# Side-chain swaps in a nanobody against a halobacterial output domain

The target was a halobacterial output domain-containing protein from unclassified Halobacteriales, possibly a single domain of it.

Target sequence: MSQSTTIRMSEFDVEGTEPLSRTIYGAVAEAKGVDPLDLAPLAQVIDCDSLDKFVAQSSDNVTFSIQFEYAGCRVTITETEISIDPKEDS

Starting nanobody, numbered sequentially along the chain: QVQLVESGGGLVQAGGSLRLSCAASGFISDSDPMGWYRQAPGKEREFVAAIVASINATYYADSVKGRFTISRDNAKNTVYLQMNSLKPEDTAVYYCAVTSSYRNDDPSEYSYWGQGTQVTVSS

Computed backbone of the complex, before any changes:
Amino acid sequence: MSQSTTIRMSEFDVEGTEPLSRTIYGAVAEAKGVDPLDLAPLAQVIDCDSLDKFVAQSSDNVTFSIQFEYAGCRVTITETEISIDPKEDS
Amino acid sequence: QVQLVESGGGLVQAGGSLRLSCAASGFISDSDPMGWYRQAPGKEREFVAAIVASINATYYADSVKGRFTISRDNAKNTVYLQMNSLKPEDTAVYYCAVTSSYRNDDPSEYSYWGQGTQVTVSS
Repeated sequence: MSQSTTIRMSEFDVEGTEPLSRTIYGAVAEAKGVDPLDLAPLAQVIDCDSLDKFVAQSSDNVTFSIQFEYAGCRVTITETEISIDPKEDS
Repeated sequence: QVQLVESGGGLVQAGGSLRLSCAASGFISDSDPMGWYRQAPGKEREFVAAIVASINATYYADSVKGRFTISRDNAKNTVYLQMNSLKPEDTAVYYCAVTSSYRNDDPSEYSYWGQGTQVTVSS
């Protein structure tokens, strides 16, 4: 079935070559145990550019929470982690 | 081109609650942060809380987290600030503001401001 996944923000390469949206896409596919090609594009659910800019530009002394649903998973992003929680419905 | 109108301020005793509203007229992108700053007499204007509707992001200054909650009603183009467990130190004029910048700790990045609503917390 599906499994929850958590990625620490300290392990995320914000200056690397991989945007946050790609990390979310891959993590959701893994959590659901599906081929990534079977997932709808993340951009149909959320503004990927705004998401990347917000996380990159947010101030260090501000706490934040971003929550949305994608491909049957609840995605939560905070200053400390990215959480992918598959919903129990099929 | 955009007007912001705050309401809900007033006098309340310490430990009490207030709910502020900010109604926007004119066009605001749901990707633009919308939220609240406050300014006490003799102090600089400081960030309180903001929301970015397009990514469902909420964020708070450390001084208010756990006590204040921001929310948005997209159908009414209105942002709310629920203020609980109020302290005398929360006394200030609260300003609604909108920006196209995610730098929420710098008031110079904000493009539109309301006139402000007074919140007074008595001990």

All structures and binding effects here were computed, and none was measured.

## Step 1: D105Y

In silico, the D105Y variant's affinity declined relative to the parent (the best design so far, here the starting nanobody). Binder D105, in CDR3, had hydrogen-bonded to S59 in a target loop, and with tyrosine the complex could not be modelled reliably. The ring may have been too bulky to preserve that short polar contact.

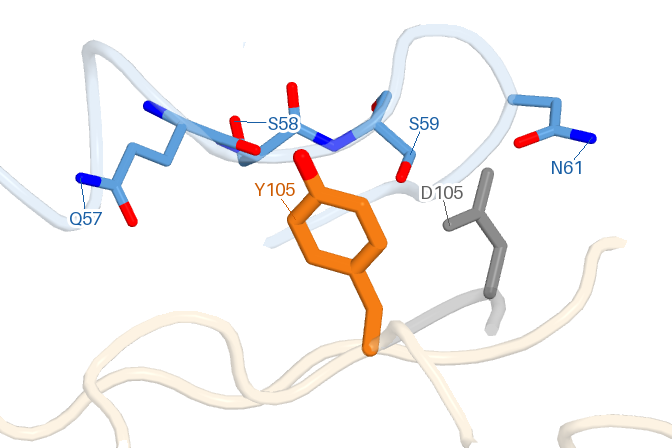
D105Y overlaid on the parent's pose near target Q57, S58, S59 and N61, with the old side chain gray, the new one orange and target residues blue. Throughout, dashed lines are the polar contacts of just the one model drawn; the description keeps to bonds found in a majority of the models.

## Step 2: A57N

A57N gave a large predicted loss of affinity. Binder A57, in CDR2, had nestled against target F54 and I66, whereas the variant found no convincing placement. Asparagine probably put a larger, polar group where those hydrophobic side chains suited a methyl.

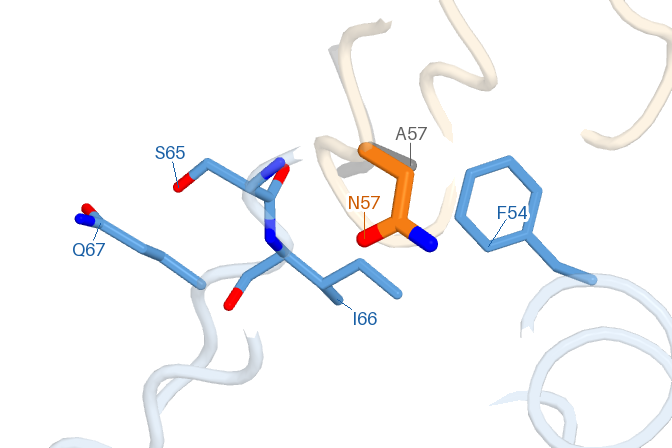
A57N overlaid on the parent's pose, with target F54, S65, I66 and Q67.

## Step 3: N104D and D105N

With N104D and D105N installed, the nanobody was expected to bind about as well as the parent, which was retained. Binder position 104 went from grazing target S59 and V62 to resting against S58. Binder N105 kept the hydrogen bond to target S59 and added contact with V62. That bond apparently needed no charge at 105, although the pair only moved the charge one residue along.

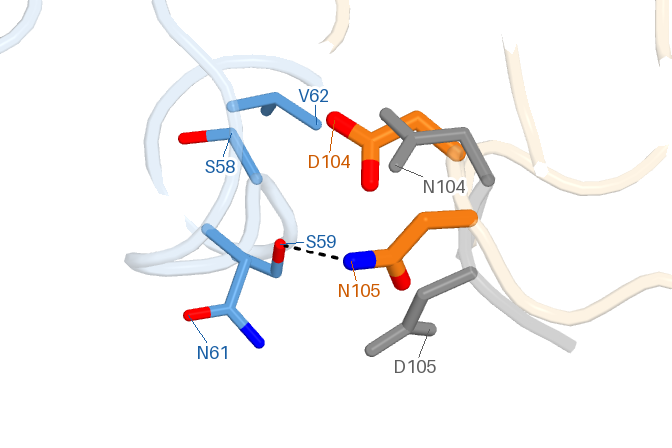
N104D and D105N with target S58, S59, N61 and V62.

## Step 4: S54Y and Y59R

Together, S54Y and Y59R were predicted to be strongly unfavorable for binding. In CDR2, binder S54 had only brushed target I46, D47 and S50, while binder Y59 lay against target F54, V62 and F64. The variant's binding mode was uncertain. Arginine may have suited that hydrophobic patch poorly, or the new tyrosine may have lacked room.

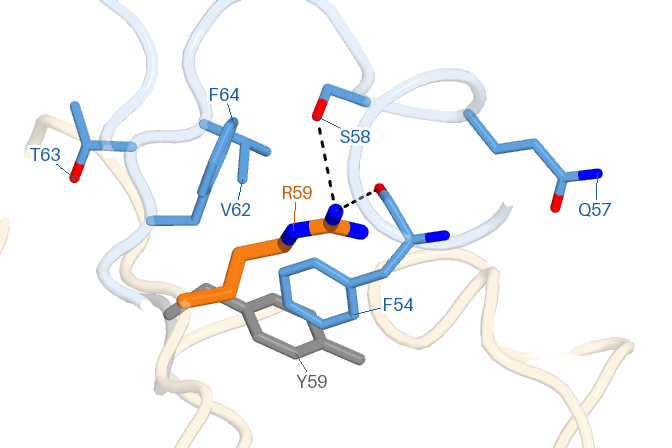
Y59R with target F54, Q57, S58, V62, T63 and F64.

## Step 5: I55F and T58I

In silico, the I55F/T58I variant's affinity fell far below the parent's. Binder I55 had sat among target I46, S50, L51, F54 and I66, and binder T58 had paired backbone to backbone with target S65 on a strand. No dependable complex emerged. A rigid ring could have overfilled the isoleucine's niche, but neither CDR2 swap was tested alone.

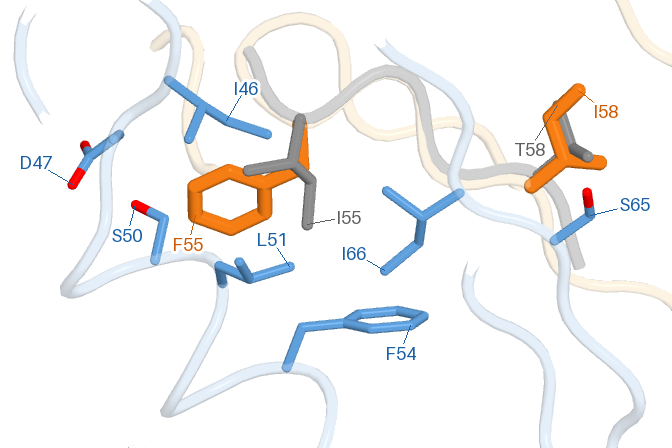
I55F and T58I overlaid on the parent's pose, with target I46, D47, S50, L51, F54, S65 and I66.

## Step 6: Y102H and R103K

Y102H with R103K led to a predicted loss of affinity. In CDR3, binder Y102 had leaned on target helix residues K53, F54 and Q57, while binder R103 only skimmed Q57. The variant could not be placed with confidence. Histidine's smaller, more polar ring perhaps covered the helix less well, though the lysine may have contributed.

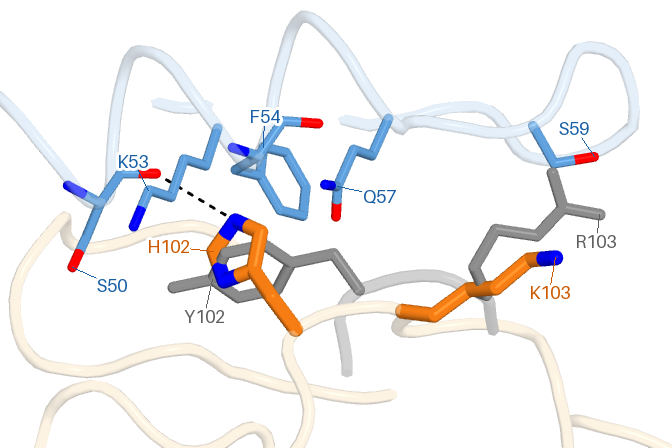
Y102H and R103K with target S50, K53, F54, Q57 and S59.

## Step 7: S31F and N104L

With S31F and N104L installed, the nanobody was expected to be a much poorer binder. Binder S31, in CDR1, had made glancing contact with target D47 and S50, as binder N104 had with target S59 and V62. The variant had no trustworthy pose. Both swaps put hydrophobic bulk beside largely polar partners, and either could have been responsible.

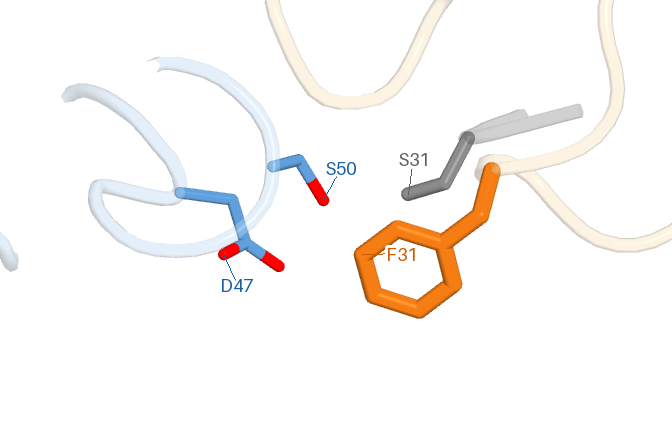
S31F with target D47 and S50.

## Step 8: Y102Q and R103L

The combination of Y102Q and R103L was computed to be strongly unfavorable. It removed the binder's ring from target K53, F54 and Q57 and put a hydrophobic side chain next to Q57. Either change might explain why the complex no longer modelled reliably.

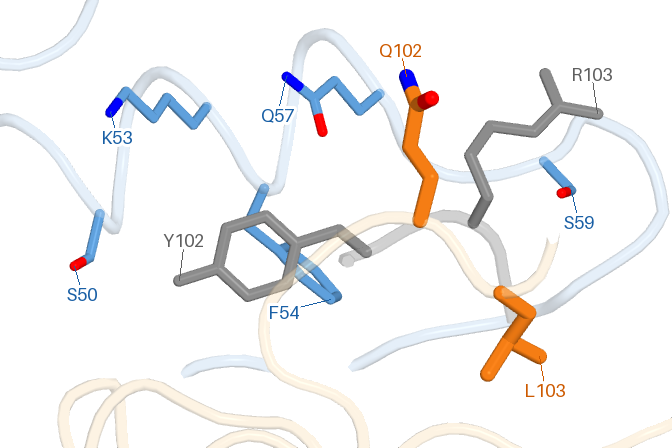
Y102Q and R103L overlaid on the parent's pose, with target S50, K53, F54, Q57 and S59.

## Step 9: Y102Q

In silico, Y102Q alone lowered affinity relative to the parent. The pose was again uncertain, suggesting that glutamine could not replace the ring's broad contact with the target helix. The drop was smaller than in step 8, so R103L probably added a cost there.

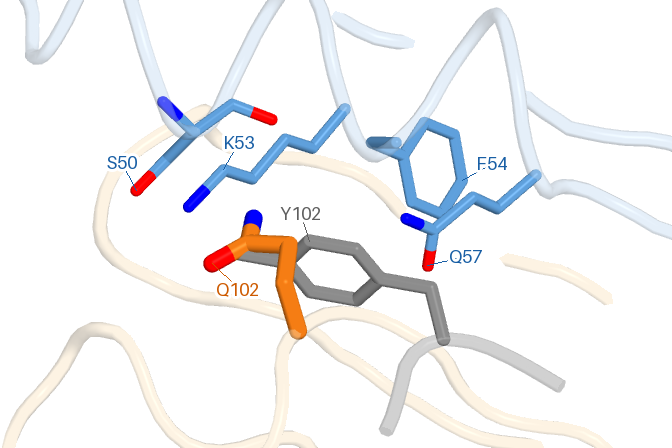
Y102Q overlaid on the parent's pose, with target S50, K53, F54 and Q57.

## Step 10: N56F

N56F gave a predicted affinity gain and became the parent. Binder N56, in CDR2, had hydrogen-bonded to the backbone of target Q67, whereas phenylalanine settled against target I46 and F68. Covering those hydrophobic side chains was apparently worth more than a hydrogen bond that water could also supply.

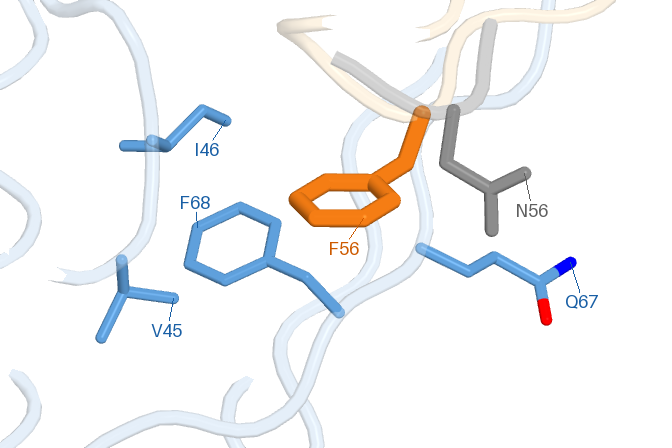
N56F with target V45, I46, Q67 and F68.

## Step 11: Y59G and Y102F

With Y59G and Y102F installed, the nanobody was expected to bind less well than the N56F parent. Binder Y59 had covered target F54, V62 and F64, but glycine made only faint contact with V62, T63 and F64. The binder's ring at 102 shifted from target K53 and F54 to S50 and K53.

Binder F56 also lost target I46, while binder D62 gained a hydrogen bond to target T63. Both swapped positions had let go of target F54, a plausible cause, though their shares could not be separated.

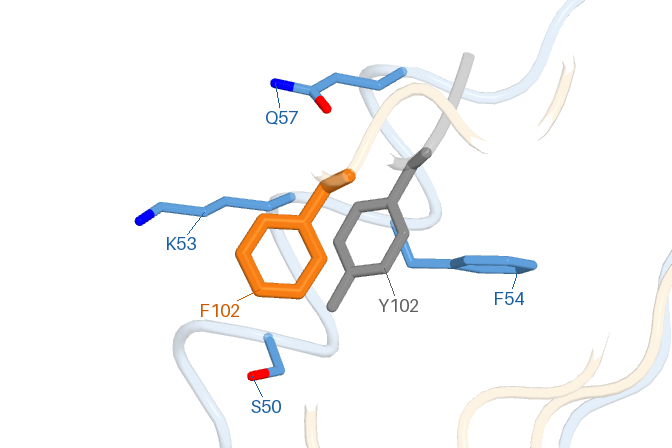
Y102F with target S50, K53, F54 and Q57.

## Step 12: T58E and P107E

T58E with P107E was predicted to favor binding, and both were carried forward. Binder E58 kept threonine's backbone bond to target S65, while CDR3 position 107 had no lasting target contact before or after. Binder framework residue D62 gained a backbone bond and packing with target N61, and binder V52 lost contact with target F54. These shifts did not show which swap helped, or how.

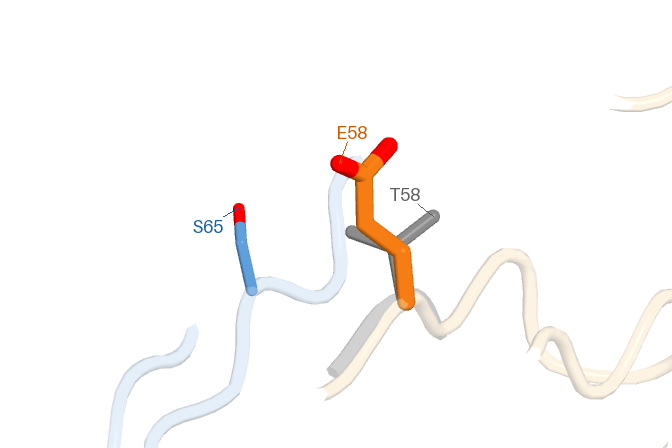
T58E with target S65.

## Step 13: D30S

In silico, the D30S variant's affinity was on par with the parent's, and the swap was not kept. Neither residue at this CDR1 position engaged the target consistently. Binder V52 regained target F54 with no clear benefit.

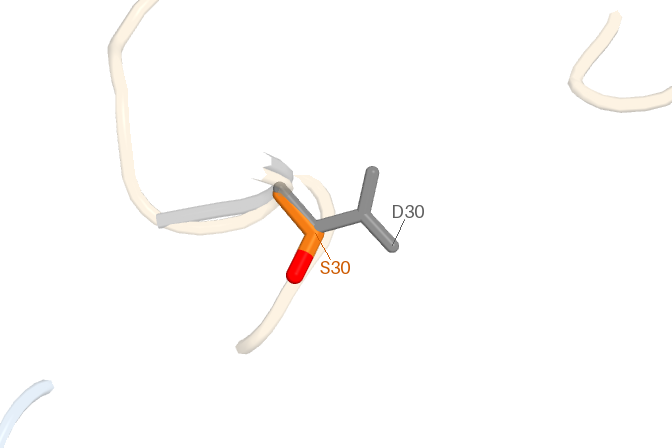
D30S, with no target residue near enough to draw.

## Step 14: F56N and E58T

Reverting both F56N and E58T brought a predicted loss of affinity. Binder position 56 traded target I46 and F68 for its old bond to the Q67 backbone, and binder I55 lost contact with target D47. Binder position 58 held its backbone bond to target S65. Given step 10, losing the phenylalanine probably explained at least part of the decline.

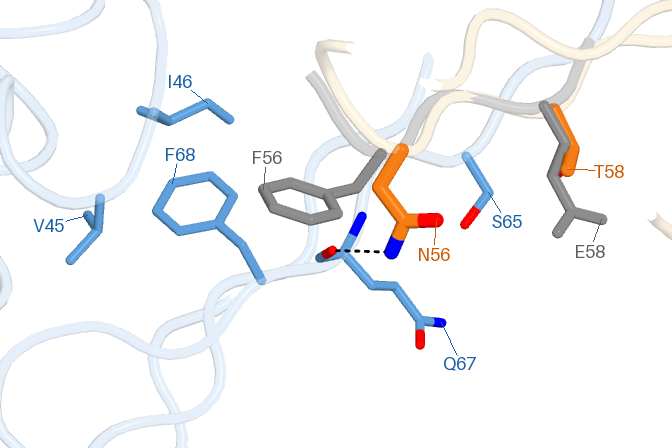
F56N and E58T with target V45, I46, S65, Q67 and F68.

## Step 15: D30S and A53P

With D30S and A53P installed, the nanobody was expected to bind far less well than the parent. Neither position had steady target contact before or after, yet binder I55 lost target D47 and binder Y102 lost target F54. Since D30S alone had been neutral, proline was the likely cause, perhaps by constraining the CDR2 backbone just ahead of its contact residues.

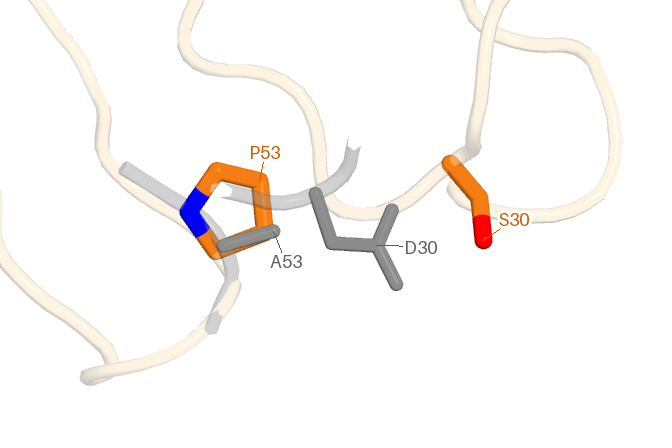
D30S and A53P, with the parent overlaid on the new pose and no target residue near enough to draw.

## Step 16: D30S and P33A

D30S with P33A was computed to be favorable, and both were kept. Neither CDR1 position held a target contact before or after, but CDR3 gained backbone hydrogen bonds from binder S100 to target K53 and from binder Y102 to target Q57. Step 13 pointed to P33A as the likely contributor. Removing proline may have let the neighboring loops settle against the target helix.

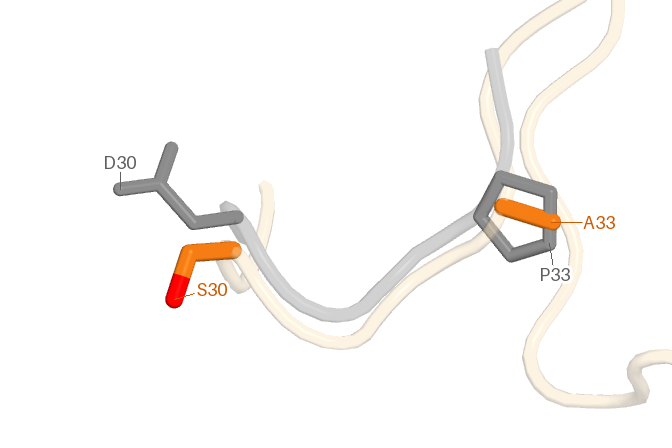
D30S and P33A, with no target residue near enough to draw.

## The resulting design

The best design came from step 16 and carried D30S, P33A, N56F, T58E and P107E. It was predicted to bind far better than the starting nanobody, with a confidently modelled interface.

Final sequence: QVQLVESGGGLVQAGGSLRLSCAASGFISSSDAMGWYRQAPGKEREFVAAIVASIFAEYYADSVKGRFTISRDNAKNTVYLQMNSLKPEDTAVYYCAVTSSYRNDDESEYSYWGQGTQVTVSS

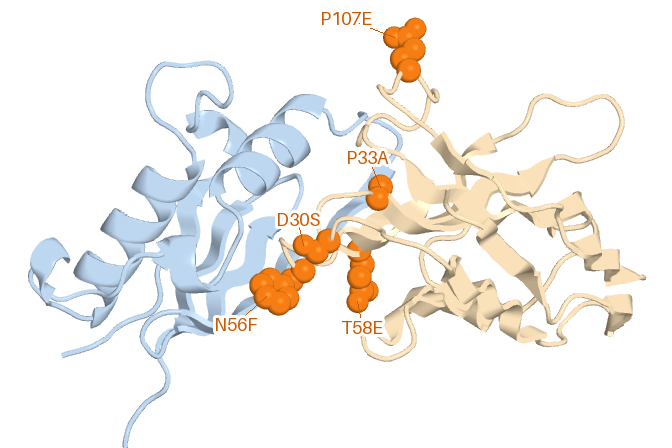
The final complex, with the target pale blue, the binder pale orange and side chains that differ from the start as orange spheres.

## What this target wants from a binder

The predictions favored a hydrophobic CDR2 with side chains sized to their sites. Binder I55 fitted among target I46, L51 and F54, and the small A57 lay against target F54 and I66. Aromatic binder residues covered the flanks, F56 on target I46 and F68, and Y59 on target F54, V62 and F64. The evidence was most direct at 56 and 57, since 55 and 59 were changed only in pairs.

Backbone bonds joined binder 58, 60 and 62 to target S65, T63 and N61, and either threonine or glutamate sustained the one at 58. Binder framework residues F47 and K65 rested on target V62 and T63.

In CDR3, the models favored tyrosine at 102 against target K53 and F54, with R103 beside target Q57. Compact polar residues suited the rim, where binder S31 finally bonded to target D47 and S50, and binder N104 to target S59 and N61. Away from the interface, alanine appeared preferable to proline at binder 33 and 53.

The predictions argued against asparagine at binder 57, glutamine at 102 and tyrosine at 105. Less certainly, because the swaps came in pairs, they disfavored new rings at 31, 54 or 55, leucine at 103 or 104, and giving up the ring at 59.